# Fitting a helical minibinder to a MarR-type helix-turn-helix protein

A protein surface that mixes greasy side chains with hydroxyls and charges poses a double problem. A binder has to cover the hydrocarbon while giving partners to the polar groups it takes away from water. The surface here belonged to an HTH MarR-type domain-containing protein from Candidatus Naiadarchaeales, and the binder had 67 residues, with two helices facing the site.

Target: MAEKSIHEIESEIIDTFASISQSLGYSEVHGKILAALLLSGKPLCLEVLAKKTRYSISMISLSTDLLEVIGLIKKSKKPNDRRLYLELSGDLVEALKTAIMLKLSKGFADVQANFSRYKDEIMKTKGGKEKEYLLKSLERLEKETKRIEKYVAELSKIEIPR

Starting binder: VPSLNPADFIKYAARKAGARRVYRRLRRELREYRRRRRRRGGGYDDEDYEEEEIEDQMEFLRRLLRQ

Modelled complex:
Amino acid sequence: MAEKSIHEIESEIIDTFASISQSLGYSEVHGKILAALLLSGKPLCLEVLAKKTRYSISMISLSTDLLEVIGLIKKSKKPNDRRLYLELSGDLVEALKTAIMLKLSKGFADVQANFSRYKDEIMKTKGGKEKEYLLKSLERLEKETKRIEKYVAELSKIEIPR
Amino acid sequence: VPSLNPADFIKYAARKAGARRVYRRLRRELREYRRRRRRRGGGYDDEDYEEEEIEDQMEFLRRLLRQ
Repeated sequence: MAEKSIHEIESEIIDTFASISQSLGYSEVHGKILAALLLSGKPLCLEVLAKKTRYSISMISLSTDLLEVIGLIKKSKKPNDRRLYLELSGDLVEALKTAIMLKLSKGFADVQANFSRYKDEIMKTKGGKEKEYLLKSLERLEKETKRIEKYVAELSKIEIPR
Repeated sequence: VPSLNPADFIKYAARKAGARRVYRRLRRELREYRRRRRRRGGGYDDEDYEEEEIEDQMEFLRRLLRQ
């Protein structure tokens, strides 16, 4: 246990990208699949992906179906090889940008649902001026949140540097 | 293919039929993992982290399918 093999270092790199990807809204297995494909620089079949990520072949098959639907990987076949191969179909940086936008979109949706819920709760109270004040305060918060959302929408238009 | 605007990419990639098909597959697999766990008496093992990953993927896909 004193020295690391090249395979252990590869595994650590994959785990690091999985940690980053998970913090940006991808699942851990998504991050590991993407990292393995990036490091290989070539298409990998399901069996090799399962070995490199330490997930079952069944889990990799499930996870690559999702990644294909969202356009981050593509499936291919090689001549004289019946195995299905998977490869990145886009730029990793564009994929991370997409993950950031998905996480922010979820955050805005969750906040909007909370504003709607609190508005309903306030409307059920018998308060007079206190009710009106709180409703106006909530509306101000909602307005500022929408300003932030517009700012983020403008950020999404910025082209990734080469 | 709209690759520079994440909102357009999300809408393009989130084709309803394909995404719903993947979600149904994930739900079936989750039920199978839970069935095996019940047969074991509920103890934690290596399969439990894959069950957690299926749950995470279902949540990810729900976010993608929501407007």

All structures and binding outcomes below were computed, and none was measured. Each round altered the reference, meaning the best design so far, and was compared with it. Changes always refer to the binder, and residues of the target are marked as such.

## Round 1: Arg25→Lys + Phe60→Tyr

Predicted binding was essentially unchanged, so the starting design remained the reference. On helix 1, Lys25 kept arginine's salt bridge to target Asp65 but lost its hydrogen bond to target Ser61. On helix 2, Tyr60 traded contact with target Tyr26 for Ala99. Both changes preserved the general character of the side chain, which may explain the tolerance.

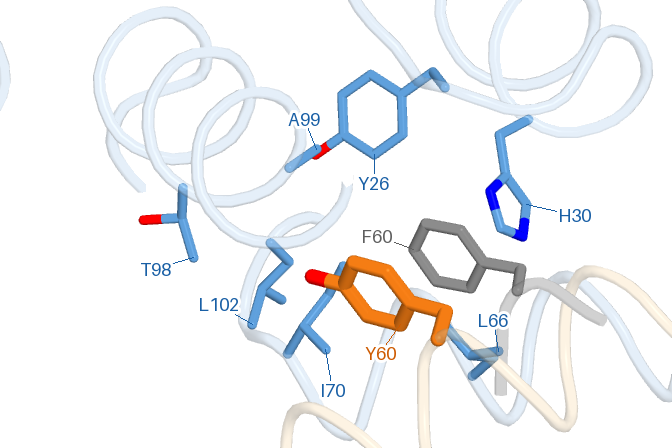
Phe60→Tyr near target Tyr26, Leu66, Ile70, Ala99 and Leu102, with the old side chain gray, the new one orange and the target blue. The close-ups each come from a single predicted structure, whose polar contacts are dashed; the discussion ignores those that don't recur across predictions.

## Round 2: Glu29→Leu + Ile54→Pro

This pair ranked worse, and the variant could not be placed reliably on the target. Glu29 had rested against target Leu62, and Ile54 against target Met59. Proline lacks the backbone NH that a helix needs, so a disturbed helix 2 is a plausible cause, though the changes were not separated.

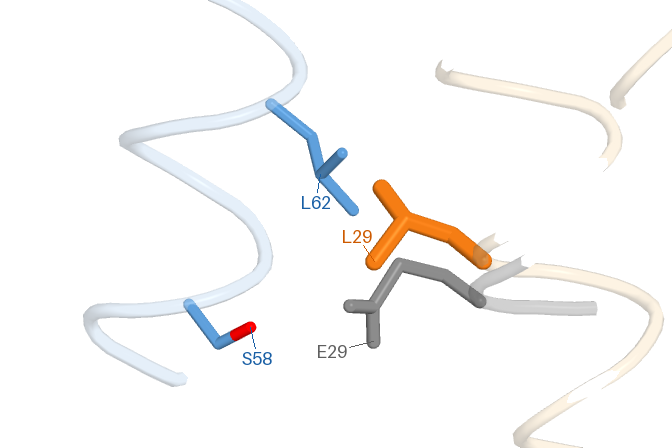
Glu29→Leu near target Ser58 and Leu62, with the variant laid onto the earlier pose.

## Round 3: Ala19→Val + Val22→Trp + Tyr33→Ser + Leu61→Glu

The variant scored far below the reference and had no dependable binding geometry. Ala19 and Tyr33 had only grazed the target, whereas Val22 and Leu61 both lay against target Leu66. A bulky indole and a carboxylate may each have fitted poorly beside that leucine.

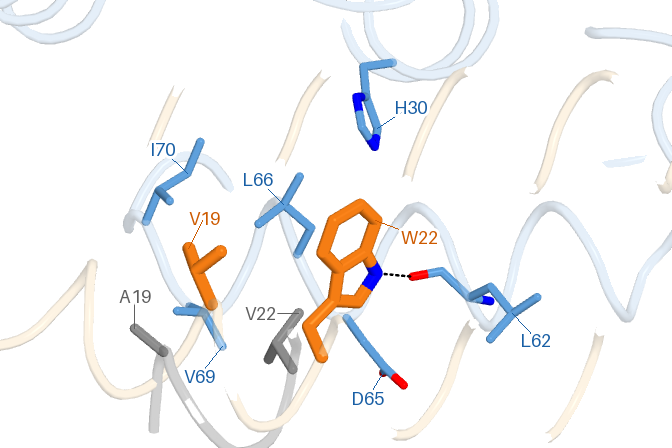
Val22→Trp and Ala19→Val near target Asp65, Leu66 and Val69.

## Round 4: Glu50→Ser + Leu64→Ile

Predicted affinity decreased, and the pose became uncertain. Glu50 had hydrogen-bonded to the side chain and backbone of target Ser56, in a loop, while Leu64 had brushed target Ile70 and Leu102. Serine has less reach and β-branched isoleucine suits helices less well, but the cause remained unresolved.

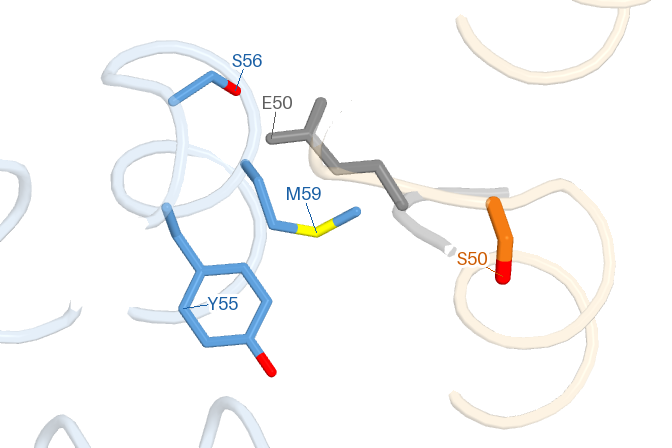
Glu50→Ser near target Tyr55, Ser56 and Met59.

## Round 5: Leu26→Phe + Glu51→Ile + Leu61→Ile + Arg63→Leu

Predicted binding was far stronger, and this design became the reference. Phe26 spanned target Leu62 and Leu66, where leucine had reached only the former. Leu63 added target Leu102 to its contact with Lys106 and removed a positive charge from beside that lysine. Ile61 stayed on target Leu66, and position 51 remained without a steady contact.

Elsewhere, binder Arg25 gained a hydrogen bond to the backbone of target Ser61, and binder Gln57 gained one to target His30. Better coverage of the target's leucines probably contributed, although no single change could be credited.

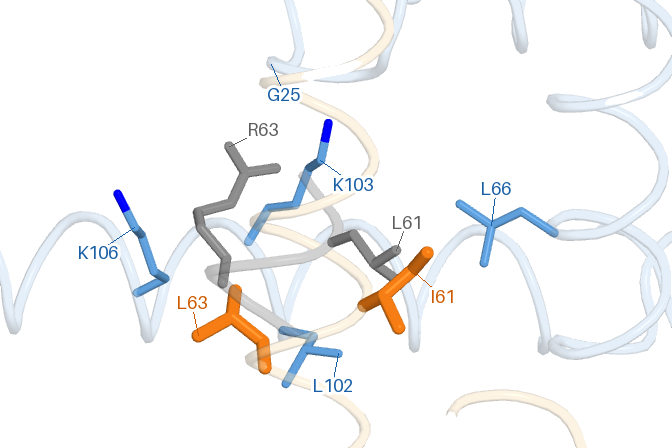
Arg63→Leu and Leu61→Ile near target Leu66, Leu102, Lys103 and Lys106.

## Round 6: Arg15→Trp + Tyr49→Lys + Glu50→Thr + Leu63→Gln

By the score, this design was inferior. Trp15 added a hydrogen bond to the backbone of target Val69, but Lys49 lost tyrosine's bonds to target Glu28 and Tyr55, and Thr50 lost those to target Ser56. Gln63 and the neighboring Leu64 both let go of target Leu102. Uncovering that leucine was one possible cost among several.

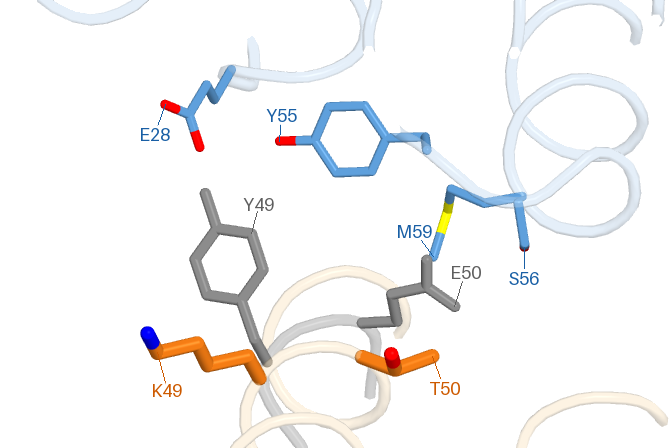
Glu50→Thr and Tyr49→Lys near target Glu28, Tyr55, Ser56 and Met59.

## Round 7: Phe26→Leu + Gln57→Ser + Ile61→Val + Leu63→Gln

Predicted affinity decreased sharply. Ser57 was apparently too short to make glutamine's hydrogen bonds to target His30 and Ser63. Leu26 no longer reached target Leu66, though Val61 still did, and Gln63 again left target Leu102. Polar pairing and hydrophobic coverage were thus reduced together.

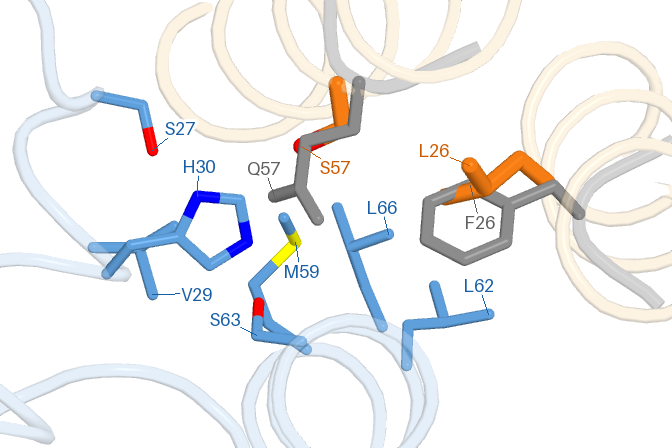
Gln57→Ser and Phe26→Leu near target His30, Leu62, Ser63 and Leu66.

## Round 8: Phe26→Leu + Gln57→Asn

The pair ranked far worse than the reference. Asparagine carries the same amide as glutamine on a chain one methylene shorter, yet it bonded to neither target His30 nor Ser63. Leu26 again missed target Leu66, and binder Arg25 lost its backbone bond to target Ser61. Changes at positions 26 and 57 were therefore enough for a large drop, with their shares unknown.

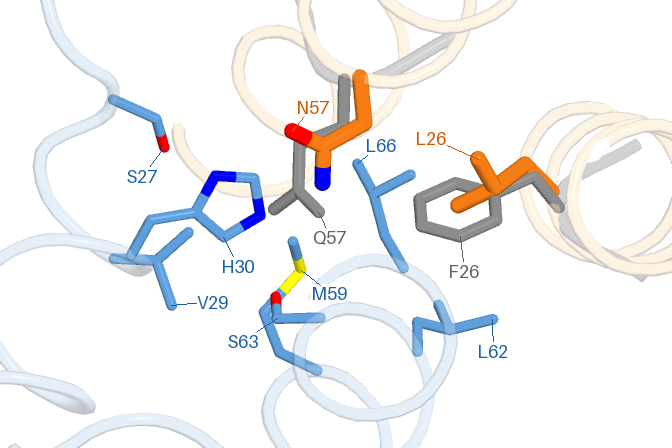
Gln57→Asn and Phe26→Leu near target His30, Leu62, Ser63 and Leu66.

## Round 9: Arg25→Tyr + Glu29→Lys

Weaker binding was predicted. Tyr25 gave up the salt bridge to target Asp65 and the hydrogen bonds to target Ser61, while Lys29 kept its contact with target Leu62. Since lysine had been tolerated at position 25 in round 1, the missing positive charge is a reasonable suspect.

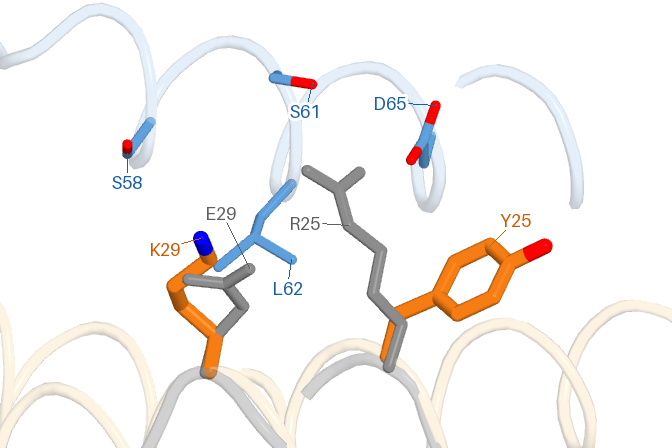
Arg25→Tyr and Glu29→Lys near target Ser61, Leu62 and Asp65.

## Round 10: Arg15→Asn + Glu50→Arg + Glu59→Ile + Leu63→Val

This combination scored far below the reference. Asn15 left target Val69, and Arg50 made no bonds to target Ser56. Ile59 shifted from target Lys106 to Lys103, while Val63 kept only target Leu102, which binder Leu64 lost. New contacts from binder Ser3 to target Glu149 and Lys150 evidently did not compensate for these scattered losses.

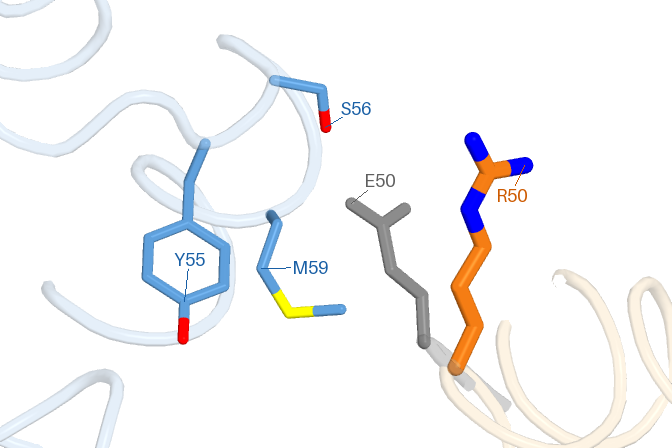
Glu50→Arg near target Tyr55, Ser56 and Met59.

## Round 11: Arg28→Lys + Tyr49→Glu

The ranking hardly moved, and the reference was kept. Position 28 had no steady contact with either side chain. Glu49 lost tyrosine's hydrogen bonds to target Glu28 and Tyr55 at no apparent cost, perhaps because water can replace such bonds at the edge of an interface.

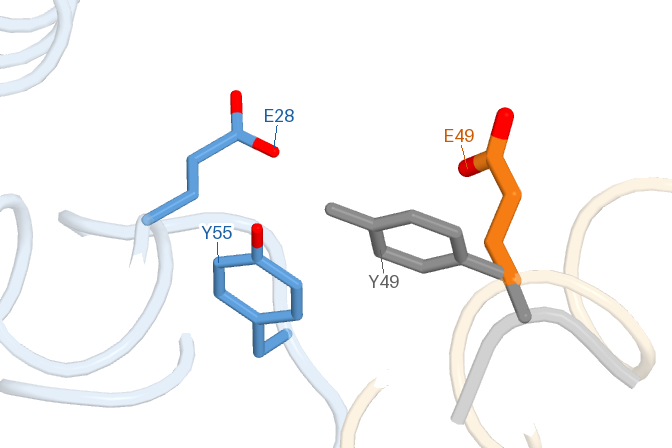
Tyr49→Glu near target Glu28 and Tyr55.

## Round 12: Arg15→Gln + Arg25→Glu + Glu50→Asp + Gln57→Val

Predicted binding was much weaker, with no trustworthy model of the complex. Glu25 put a negative charge where arginine had paired with target Asp65, and valine's side chain could not hydrogen-bond to target His30 or Ser63. Both are plausible liabilities, but the side chains that had met target Val69 and Ser56 were shortened as well.

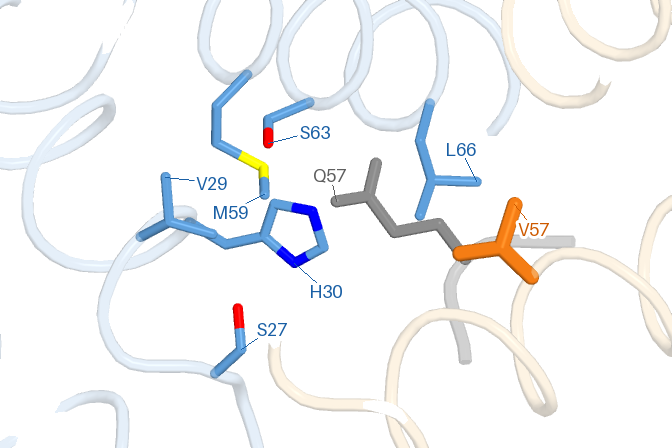
Gln57→Val near target His30, Ser63 and Leu66.

## Round 13: Ala19→Leu + Phe60→Tyr

Predicted affinity increased, making this the new reference. Leu19 settled against target Val69, which alanine had scarcely reached. Tyr60 kept target Ala99 but lost Ile70 and Leu102. The added hydrophobic contact at position 19 is the likelier explanation, since the round 1 pair containing Tyr60 brought no gain, though that was in a different background.

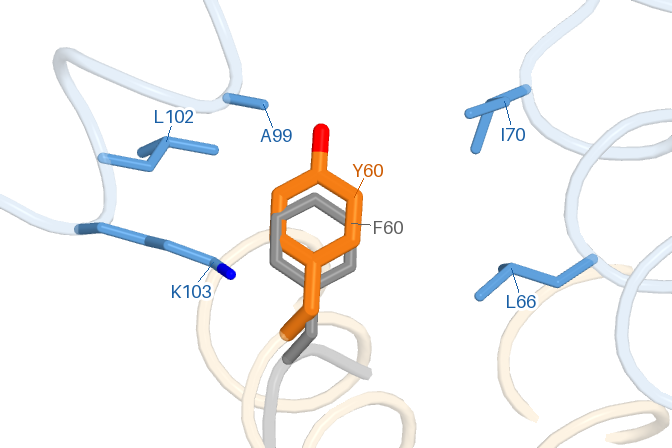
Phe60→Tyr near target Ile70, Ala99 and Leu102.

## Round 14: Arg15→Phe + Glu50→Ala

The variant scored about level with the reference and was not carried forward. Phe15 lay against target Val69 and Ile70, and binder Tyr33 gained a hydrogen bond to target Ser58, while Ala50 lost the bonds to target Ser56. Either those bonds were worth little or the gains offset them, so Glu50 was not indispensable.

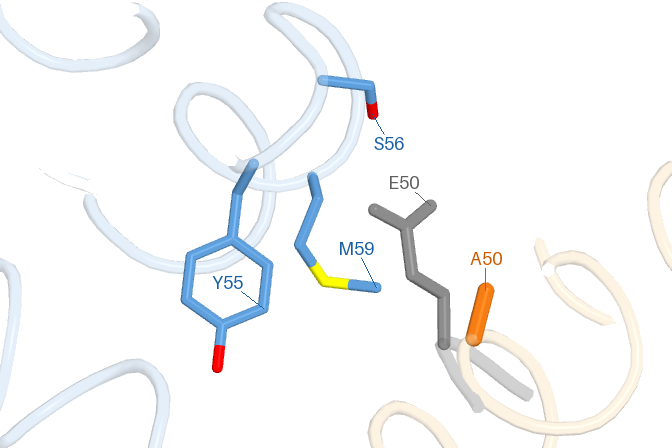
Glu50→Ala near target Tyr55, Ser56 and Met59.

## Round 15: Arg15→Trp + Tyr33→Ser + Glu50→His + Leu64→Glu

This design was markedly inferior by the score. Trp15 engaged target Val69 and Ile70, Ser33 lost its light contacts, and His50 kept target Met59 without bonding to Ser56. Glu64 exchanged target Leu102 for a salt bridge with Lys103. Binder Phe26 and Ile54 also lost target Leu66 and Met59, respectively, suggesting that the new contacts came at the expense of central packing.

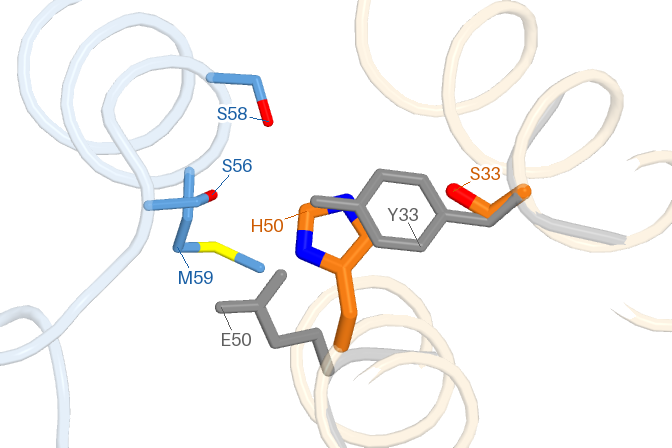
Glu50→His and Tyr33→Ser near target Ser56, Ser58 and Met59, with the old binder laid onto the new pose.

## Round 16: Leu19→Glu + Phe26→Leu + Glu50→Asp + Glu53→Lys

The variant ranked far worse, and no convincing pose emerged. Glu19 introduced charge where leucine had met target Val69, and position 26 lost the ring that had spanned target Leu62 and Leu66. The other changes altered both glutamates beside target Met59. Poorer hydrophobic coverage may have contributed, but the effects could not be separated.

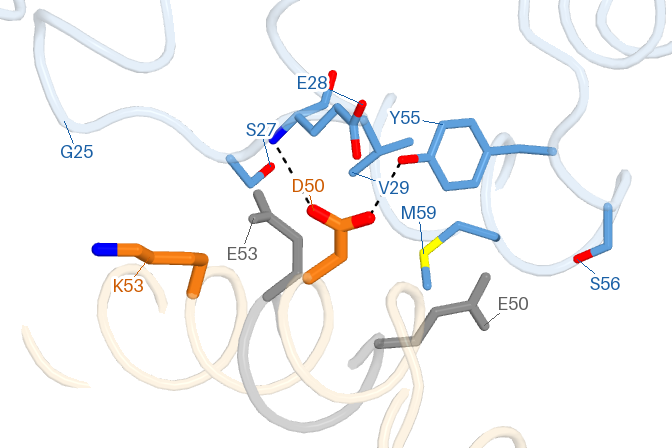
Glu50→Asp and Glu53→Lys near target Glu28, Val29, Ser56 and Met59.

## Round 17: Arg36→Gln + Asp56→Val

Predicted affinity held about steady, leaving the reference in place. Neither original residue had a lasting contact with the target. Val56 picked up target Ser27, but a small polar loop residue probably offered it little hydrophobic surface.

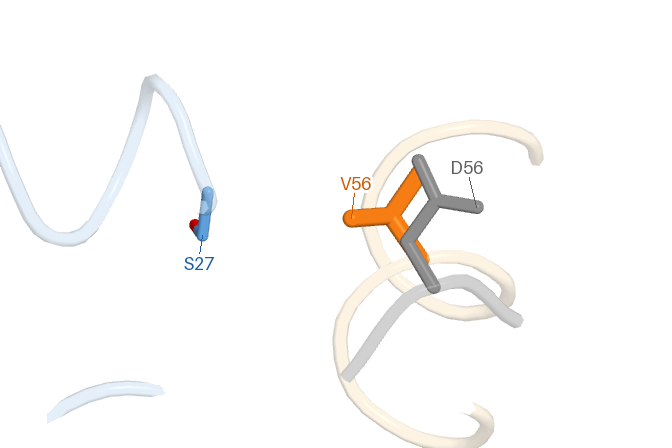
Asp56→Val near target Ser27.

## Round 18: Glu50→His + Glu59→Asn + Tyr60→His + Leu63→Ile

The result scored below the reference. His50 retained a hydrogen bond to the side chain of target Ser56, but not to its backbone. Asn59 and His60 made no steady contacts, and Ile63 only skimmed target Lys106, where leucine had also covered Leu102 and Lys103. This retreat from the target helix may account for the decline.

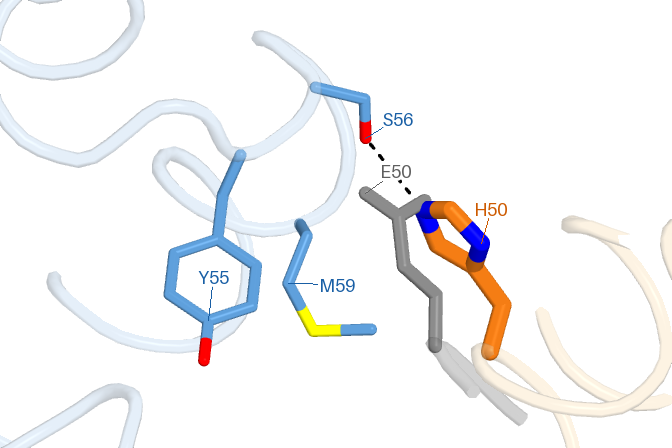
Glu50→His near target Tyr55, Ser56 and Met59.

## Round 19: Glu53→Asp + Gln57→Lys

Binding was predicted to be weaker. The shorter Asp53 lost target Val29. Lys57 still hydrogen-bonded to target Ser63 but no longer to His30, and binder Glu50 lost its bonds to target Ser56. Lysine can only donate hydrogen bonds, so it may have been an incomplete substitute for an amide that can also accept them.

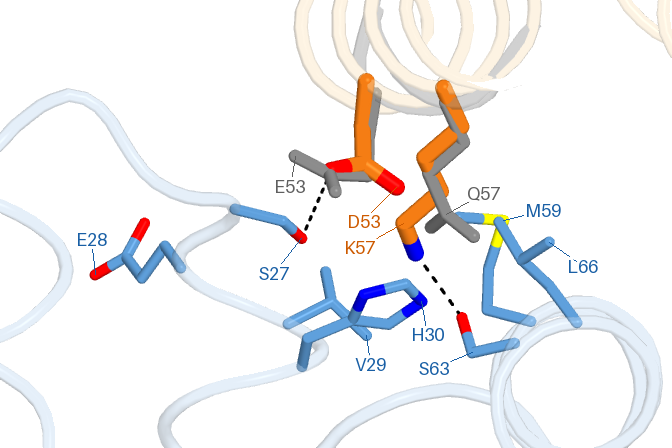
Gln57→Lys and Glu53→Asp near target Val29, His30, Met59 and Ser63.

## The final design

The best design came from round 13 and carried Ala19→Leu + Leu26→Phe + Glu51→Ile + Phe60→Tyr + Leu61→Ile + Arg63→Leu. It ranked far better than the start, and its interface was modelled with confidence.

Final binder: VPSLNPADFIKYAARKAGLRRVYRRFRRELREYRRRRRRRGGGYDDEDYEIEEIEDQMEYIRLLLRQ

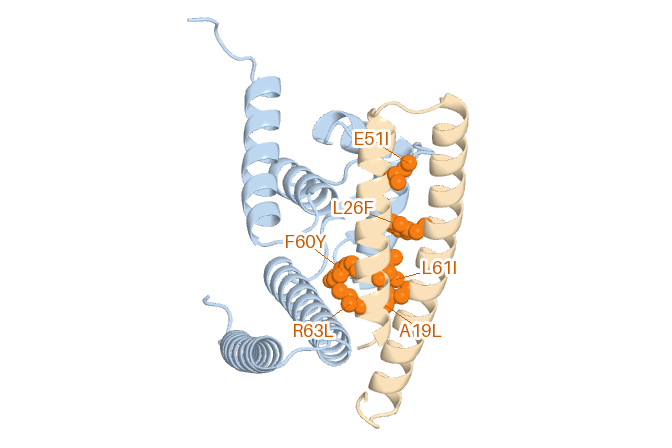
The final complex, with the target pale blue, the binder pale orange and side chains that differ from the start as orange spheres.

## What this target wants from a binder

The predictions favored broad coverage of the target's hydrophobic side chains. On binder helix 1, that meant Leu19 and a compact Val22 against target Val69, and aromatic Phe26 across target Leu62 and Leu66. On helix 2, it meant Ile54 against target Met59, Ile61 against target Leu66, and leucines at 63 and 64 against target Leu102.

The favored polar groups were a positive side chain at binder position 25, facing target Asp65, and Gln57, whose amide reached target His30 and Ser63. Every variant replacing Gln57 ranked worse, though always with other changes present. Binder Glu50 paired well with target Ser56 but was replaceable in one combination, and positions 28, 36, 49 and 56 appeared permissive.

The predictions disfavored designs with acids at binder positions 19, 25, 61 or 64, shorter side chains at 57, polar or β-branched residues at 63, tryptophan at 22, or proline within helix 2. Because the changes came in groups, each of these preferences remains an inference about predicted binding.